# Editing a minibinder against a Larkinella HEPN domain

The binder covered a largely helical surface of a HEPN domain-containing protein from Larkinella. This surface combined hydrophobic and polar side chains with a cluster of acidic residues in and around a loop.

Target sequence: MKDAIRLRIKKAEENLAATKSNLEDEFFGVAVNRAYYAMFCATQALLLINGFHVKTHKGMHVKFGELYIQSNIFPKEMATLLTATEDLRIEADYDFDDAITHEEAAIGLQNATFFVDKIKEYLRSQDLLDD

The starting design, a 79-residue minibinder, had this sequence: QDMALTILQATYYQLFRRAVRRSPGRSRETIAAVRRDLARVFRSRGLSAEEAHRRYAEIFRKYGFDEVVEEAEEFLRSL

Modelled complex:
């Protein structure tokens, strides 16, 4: 399962790089989508430790909350970052009057970078990630 | 990266978008003005979370989004 975890983290990192590129190109809606997907991929890697293969956003939030927030492995703030970025992604996918701003896309990148980095730190502490 | 500042910014922007969706009668001009003022705080360097909170709260109160401040304070206390 260590190879599957590494693959998910690689996907998360690729999506962080895509977030930065789209932010620089002023594609703010695309950037927030990529930011959220980076967080989703990192969370999938984490849940593989517990034998869960989540495919849905609801399933991810439930299992991450139960296994990693309620256990105090991660602080509640990690769940906040995930929901806040998901809200930005939802806004980006719908034709609302109020388009995603540069600042909101930058917040999405901040959220995703911090979140992915914390998950990588944990995986390293468990000898599940080498680089 | 300051986790407290990151959470505060994420919370205020999230609650602002929710407030706008709940109140569709607010003018586009008001929403744009709020966003302009928020952007100014976001670009400020060296802010503590406490300083950012005061500046965000002032902005939301100025434009009649007092509910955002109340919700943010309640949420942040629960952490």
């Amino acid at each position: 399962m260590k190879d599957a975890i590494r693959l998910r983290i690689k996907k998360a990192e690729e999506n962080l790089a895509a977030t930065k590129s789209n932010l620089e190109d002023e594609f703010f809606g695309v950037a927030v989508n990529r930011a959220y997907y980076a967080m989703f991929c990192a969370t999938q890697a984490l849940l593989l430790i517990n034998g869960f293969h989540v495919k849905t956003h609801k399933g991810m939030h439930v299992k991450f909350g139960e296994l990693y927030i309620q256990s105090n492995i991660f602080p509640k703030e990690m769940a906040t970052l995930l929901t806040a970025t998901e809200d930005l992604r939802i806004e980006a996918d719908y034709d609302f009057d109020d388009a995603i701003t540069h600042e909101e896309a930058a917040i999405g990148l901040q959220n995703a970078t911090f979140f992915v980095d914390k998950i990588k730190e944990y995986l390293r502490s468990q000898d599940l990630l080498d680089d | 990266q300051d986790m407290a500042l990151t959470i505060l910014q994420a919370t205020y922007y999230q609650l602002f978008r929710r407030a706008v969706r709940r109140s569709p009668g607010r003018s586009r001009e008001t929403i744009a003005a709020v966003r302009r003022d928020l952007a100014r705080v976001f670009r400020s360097r060296g802010l503590s979370a406490e300083e950012a909170h005061r500046r965000y709260a002032e902005i939301f109160r100025k434009y009649g989004f007092d509910e955002v401040v109340e919700e943010a304070e309640e949420f942040l206390r629960s952490l």

All structures here were predicted, and every judgement about binding was computed from them rather than measured. Each step made one edit to the parent, meaning the best design up to that point.

## Step 1: F to Q at position 42

The binder's F42, in helix 2, rested against target residues E103, A106 and I107. The edit sharply decreased predicted affinity and was dropped. No reliable bound arrangement emerged, perhaps because a flexible, polar amide could not cover this patch as the ring had.

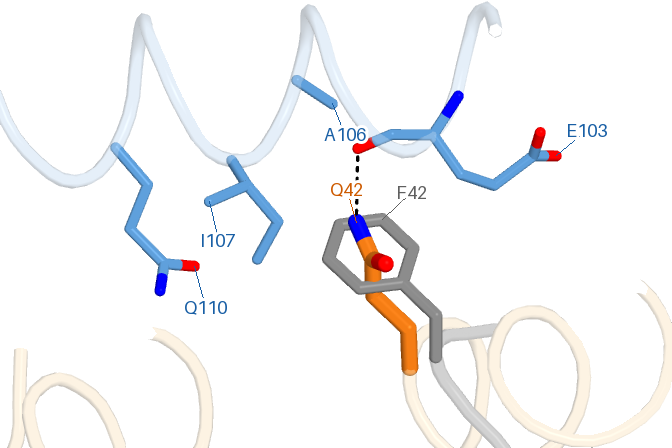
F to Q at position 42 near target E103, A106, I107 and Q110, with the old side chain gray, the new one orange and target residues blue. Only one of the repeated predictions is pictured each time, with dashes for its possible hydrogen bonds; a bond that most other predictions lack is treated as absent in the text.

## Step 2: F to Y at position 75

In helix 4, the binder's F75 touched target T80. With tyrosine there, the binder was expected to bind about as before, and the parent stayed. Y75 packed against target K76 and T80 and hydrogen-bonded to T80. Other contacts came and went, including the loss of binder I7's packing on T80, so gains and losses may have cancelled.

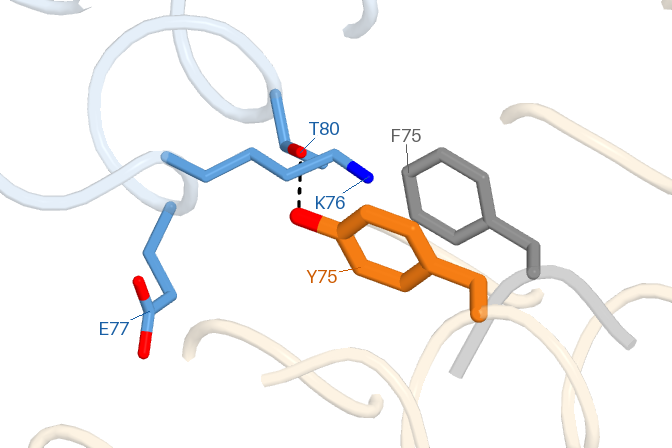
F to Y at position 75, with target K76, E77 and T80.

## Step 3: Y to F at position 13

The binder's Y13, in helix 1, lay against target E103, E104 and I107. When phenylalanine was introduced, predicted binding improved greatly, and this design became the parent.

F13 kept the same neighbours, while binder M3 gained packing on target L81 and binder T6 a hydrogen bond to N111. These modest shifts did not clearly explain so large a gain. Possibly the tyrosine hydroxyl had been shielded from water without a good partner, a cost that phenylalanine avoided.

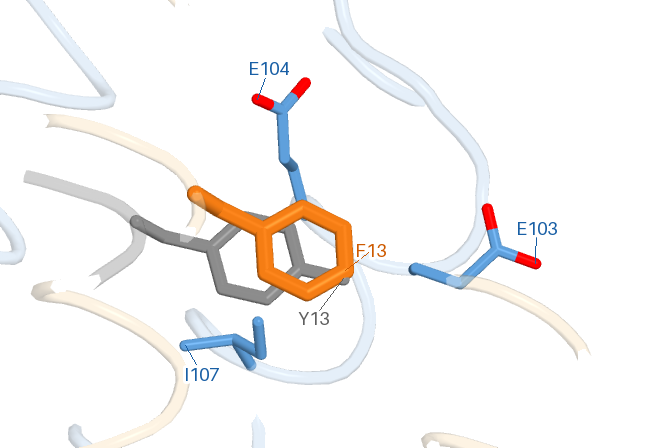
Y to F at position 13, with target E103, E104 and I107.

## Step 4: R to K at position 35

From helix 2, the binder's R35 packed against target T101 and formed a salt bridge with E104. The computed verdict on lysine was strongly destabilizing for binding, and arginine stayed. The variant could not be placed on the target with confidence. Lysine kept the charge, so arginine's longer reach or broad guanidinium group probably mattered.

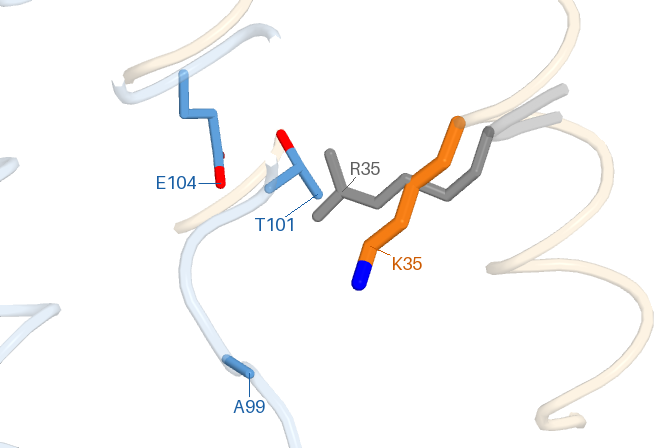
R to K at position 35, with target A99, T101 and E104.

## Step 5: F to L at position 13

The parent's F13 covered target E103, E104 and I107. Changing it to leucine greatly lowered predicted affinity, so the edit was discarded. The complex had no dependable geometry. Hydrophobicity alone seemed insufficient, since the smaller, branched leucine lacked the flat face shared by phenylalanine and tyrosine.

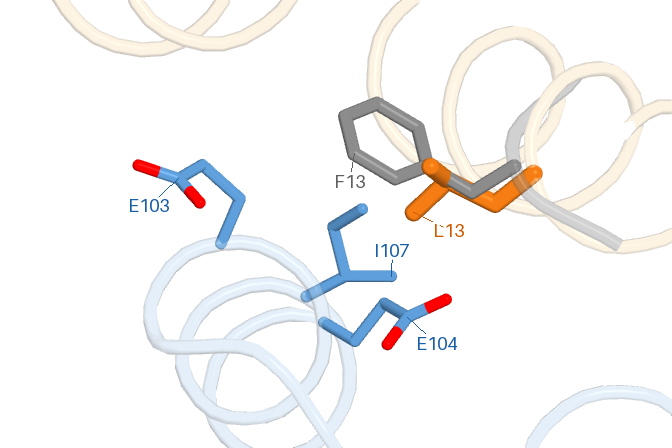
F to L at position 13, overlaid on the parent's pose, with target E103, E104 and I107.

## Step 6: R to F at position 17

The binder's R17, in helix 1, formed salt bridges with target E91, D98 and E104 and hydrogen-bonded to the backbone of D98 and A99. With phenylalanine, the binder was predicted to bind far less avidly, and the parent was kept.

F17 packed against target L88, E91 and E104, but its ring could neither balance their neighbourhood's negative charge nor donate hydrogen bonds to the loop. Losing that polar network probably outweighed the new packing.

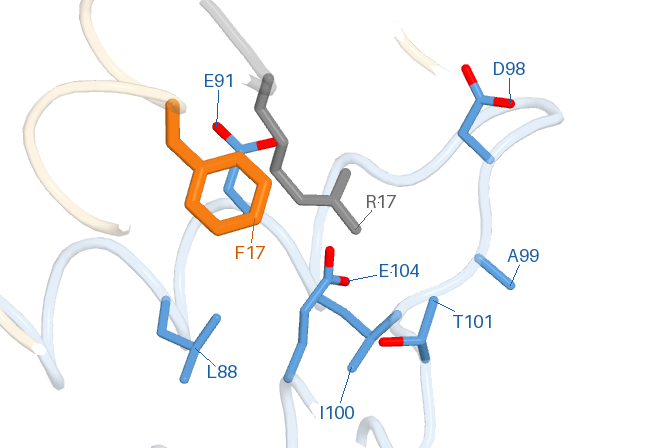
R to F at position 17, with target L88, E91, D98, A99 and E104.

## Step 7: M to L at position 3

Near the start of helix 1, the binder's M3 sat against target E77, L81 and F114. Introducing leucine left predicted binding essentially unchanged, and the edit was not carried forward. L3 touched the same residues, although binder T6 lost its hydrogen bond to target N111. An aliphatic side chain of similar size apparently served equally well.

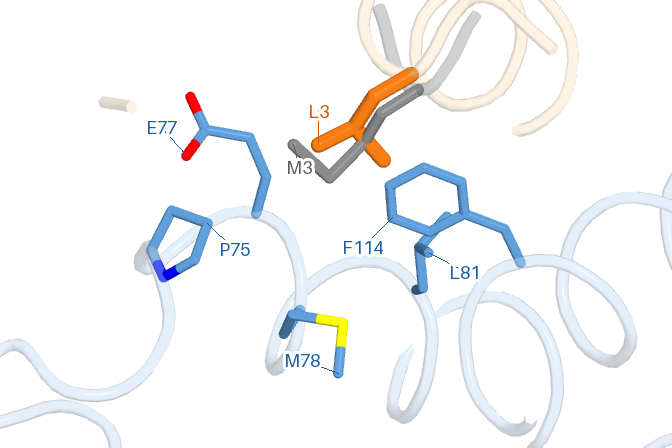
M to L at position 3, with target E77, L81 and F114.

## Step 8: R to M at position 21

Farther along helix 1, the binder's R21 made salt bridges with target E91 and D98. Methionine was computed to destabilize binding severely and was rejected. No convincing docked structure was found. Methionine offered a long chain without a charge, suggesting that the pairing with these acids was what counted.

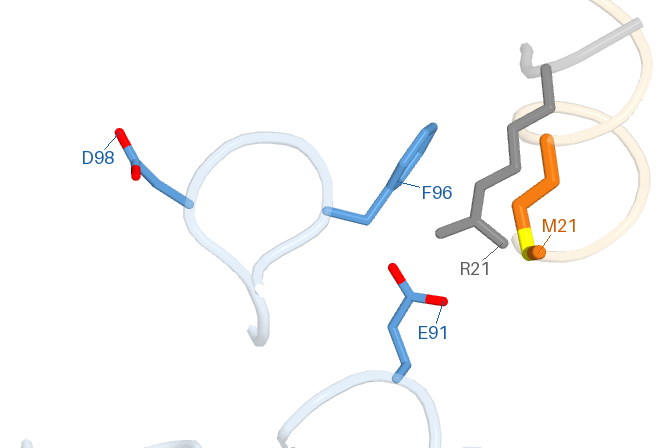
R to M at position 21, with target E91, F96 and D98.

## Step 9: R to K at position 17

The parent's R17 linked target E91, D98 and E104 with the loop backbone at D98 and A99. Lysine caused a large fall in predicted affinity, and R17 was retained. The binder's placement became uncertain. A guanidinium group can donate hydrogen bonds over a wide arc, and lysine's compact amine probably could not span the same partners.

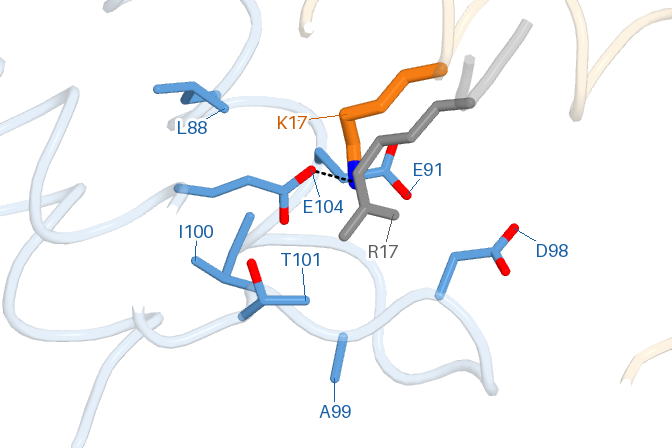
R to K at position 17, with target E91, D98, A99 and E104.

## Step 10: F to K at position 13

The ring of binder F13 contacted target E103, E104 and I107. With lysine in its place, the binder was expected to bind much more weakly, so the parent stood. The prediction gave no trustworthy complex. Despite the neighbouring glutamates, this position seemed to need a ring over I107 and their nonpolar stems more than a complementary charge.

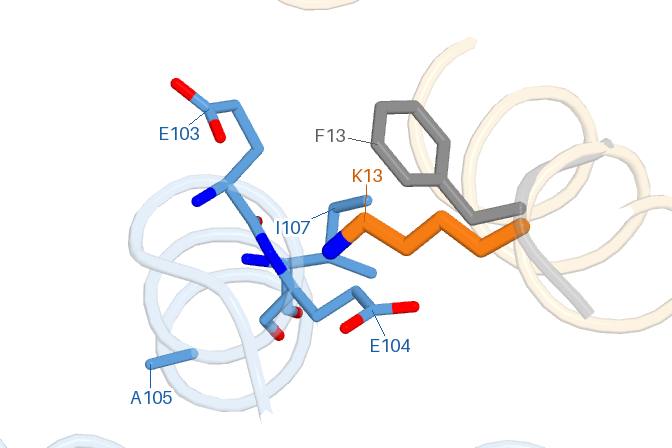
F to K at position 13, overlaid on the parent's pose, with target E103, E104, A105 and I107.

## Step 11: M to F at position 3

The parent's M3 nestled among target E77, L81 and F114. When phenylalanine was introduced, modelled binding weakened greatly, and methionine stayed. No bound pose was well supported. Since leucine had been tolerated, the likely difficulty was the bulk and rigidity of the ring.

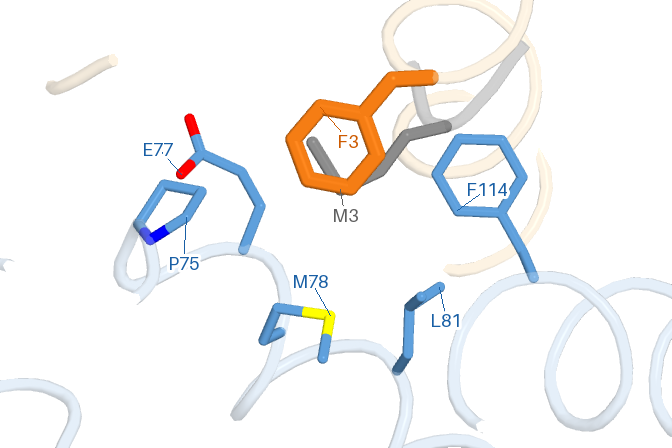
M to F at position 3, with target E77, M78, L81 and F114.

## Step 12: R to N at position 21

The binder's R21 paired with the carboxylates of target E91 and D98. Asparagine was predicted to be highly destabilizing for binding and was set aside. Its complex could not be modelled reliably. Being short and neutral, it supported the inference from methionine that these acids called for a long, positively charged partner.

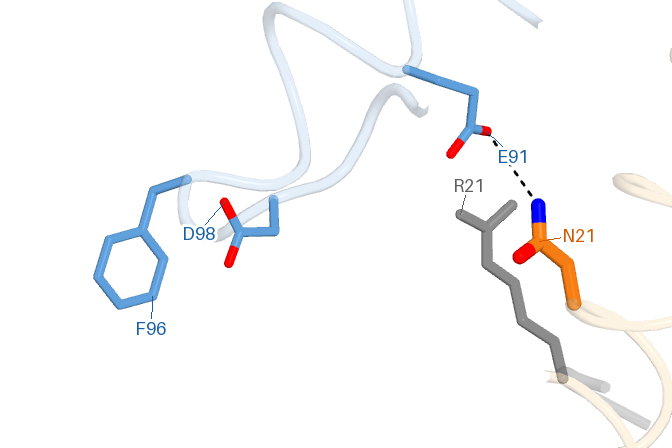
R to N at position 21, with target E91, F96 and D98.

## Step 13: A to S at position 10

In helix 1, the binder's A10 only grazed target A84, I107 and N111. The change to serine increased predicted affinity, and this design became the parent. S10 formed a hydrogen bond with target N111. The hydroxyl probably helped by reaching a polar partner while adding little bulk.

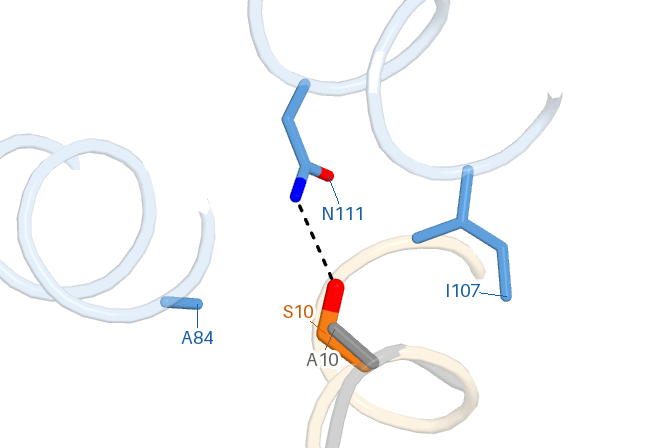
A to S at position 10, with target A84, I107 and N111.

## Step 14: R to Y at position 35

In this parent, R35 formed salt bridges with target D98 and E104 and leaned on T101. With tyrosine, the binder was predicted to bind less avidly, and the edit was dropped.

Y35 still packed against T101, but the salt bridges disappeared, as did the hydrogen bonds from binder T6 and S10 to target N111. The retained packing may explain why tyrosine cost less than lysine had.

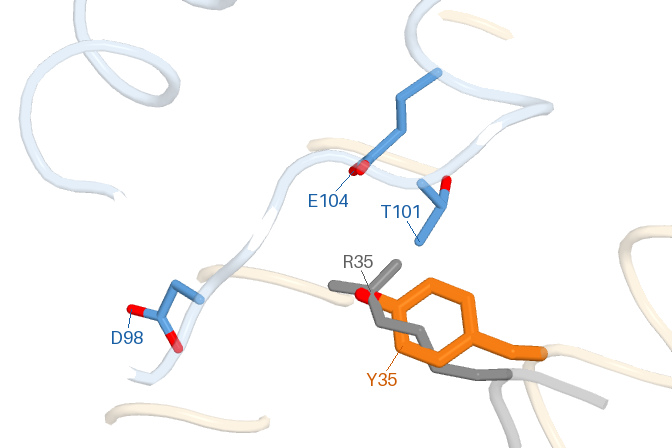
R to Y at position 35, with target D98, T101 and E104.

## Step 15: F to H at position 42

The binder's F42 spread across target E103, A106 and I107. Introducing histidine weakened predicted binding severely, so phenylalanine remained. H42 touched only I107, and contacts along the binder's helix 1 rearranged. As with glutamine, a smaller, more polar side chain appeared unable to cover the patch.

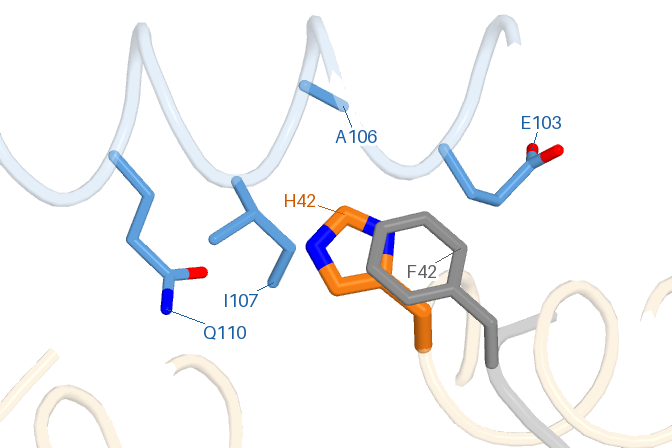
F to H at position 42, with target E103, A106, I107 and Q110.

## Step 16: R to L at position 35

The parent's R35 reached along target T101 to D98 and E104. The computed verdict on leucine was a major loss of binding, and the parent was unchanged. No credible binding mode emerged. Taken with lysine and tyrosine, this suggested that the site favored arginine's combination of reach, flat packing surface and charge.

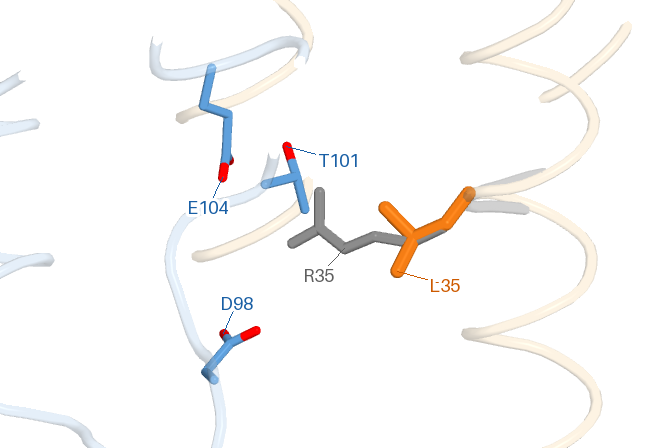
R to L at position 35, overlaid on the parent's pose, with target D98, T101 and E104.

## Step 17: T to L at position 6

The binder's T6, in helix 1, hydrogen-bonded to target N111. Replacing it with leucine raised predicted affinity, and the edit was carried forward.

L6 gave up that bond and packed against target L81, Q110 and F114, while binder S10 still engaged N111. Burying more nonpolar surface probably repaid the loss, and leucine's greater tendency to form helices may have helped.

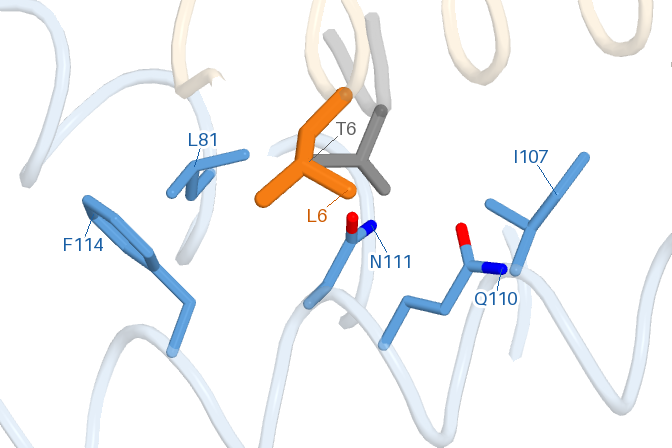
T to L at position 6, with target L81, Q110, N111 and F114.

## Step 18: R to W at position 18

In helix 1, the binder's R18 formed a salt bridge with target D87. With tryptophan, the binder was expected to bind much as before, and the parent was kept. W18 made no consistent contact with the target. The salt bridge apparently contributed little, perhaps because it was exposed to water.

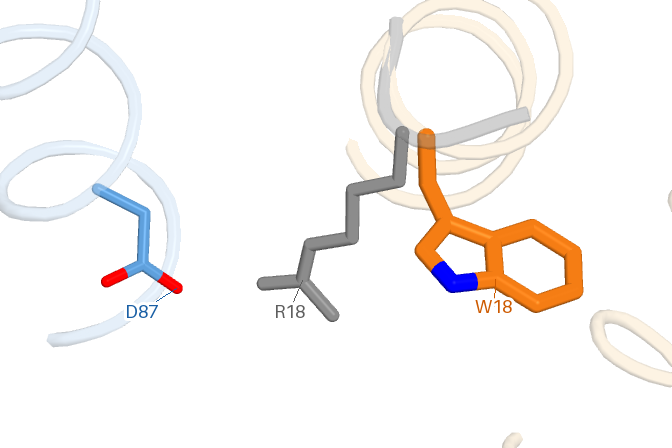
R to W at position 18, with target D87.

## What the predictions favored on this target

The best design came from step 17 and combined Y to F at position 13, A to S at position 10 and T to L at position 6. Its interface was modelled with confidence, and its predicted binding far exceeded that of the starting design.

Final sequence: QDMALLILQSTYFQLFRRAVRRSPGRSRETIAAVRRDLARVFRSRGLSAEEAHRRYAEIFRKYGFDEVVEEAEEFLRSL

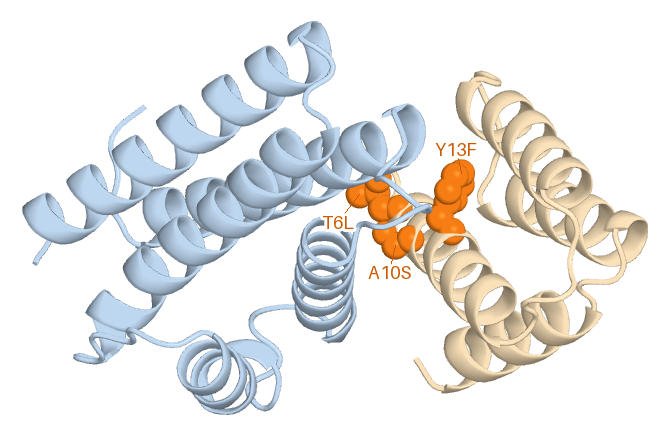
The whole final complex, with the target pale blue, the binder pale orange and side chains that differ from the start as orange spheres.

Around target I107 and E103, the predictions favored phenylalanine at binder positions 13 and 42. Smaller or more polar replacements fared poorly, and even tyrosine's hydroxyl was costly at position 13.

At the acidic cluster of target E91, D98 and E104, they favored arginine at binder positions 17, 21 and 35. Every neutral replacement tried there lowered predicted binding, as did lysine at 17 and 35.

Beside target L81 and F114, they favored aliphatic packing, with leucine at binder position 6 and methionine or leucine at position 3, where phenylalanine was best avoided. A small hydrogen-bonding residue, serine, suited binder position 10 opposite target N111. Binder positions 18 and 75 each tolerated the one replacement tried, so the predictions put priority on the phenylalanines at 13 and 42, the arginines facing the acidic cluster and a close fit along helix 1.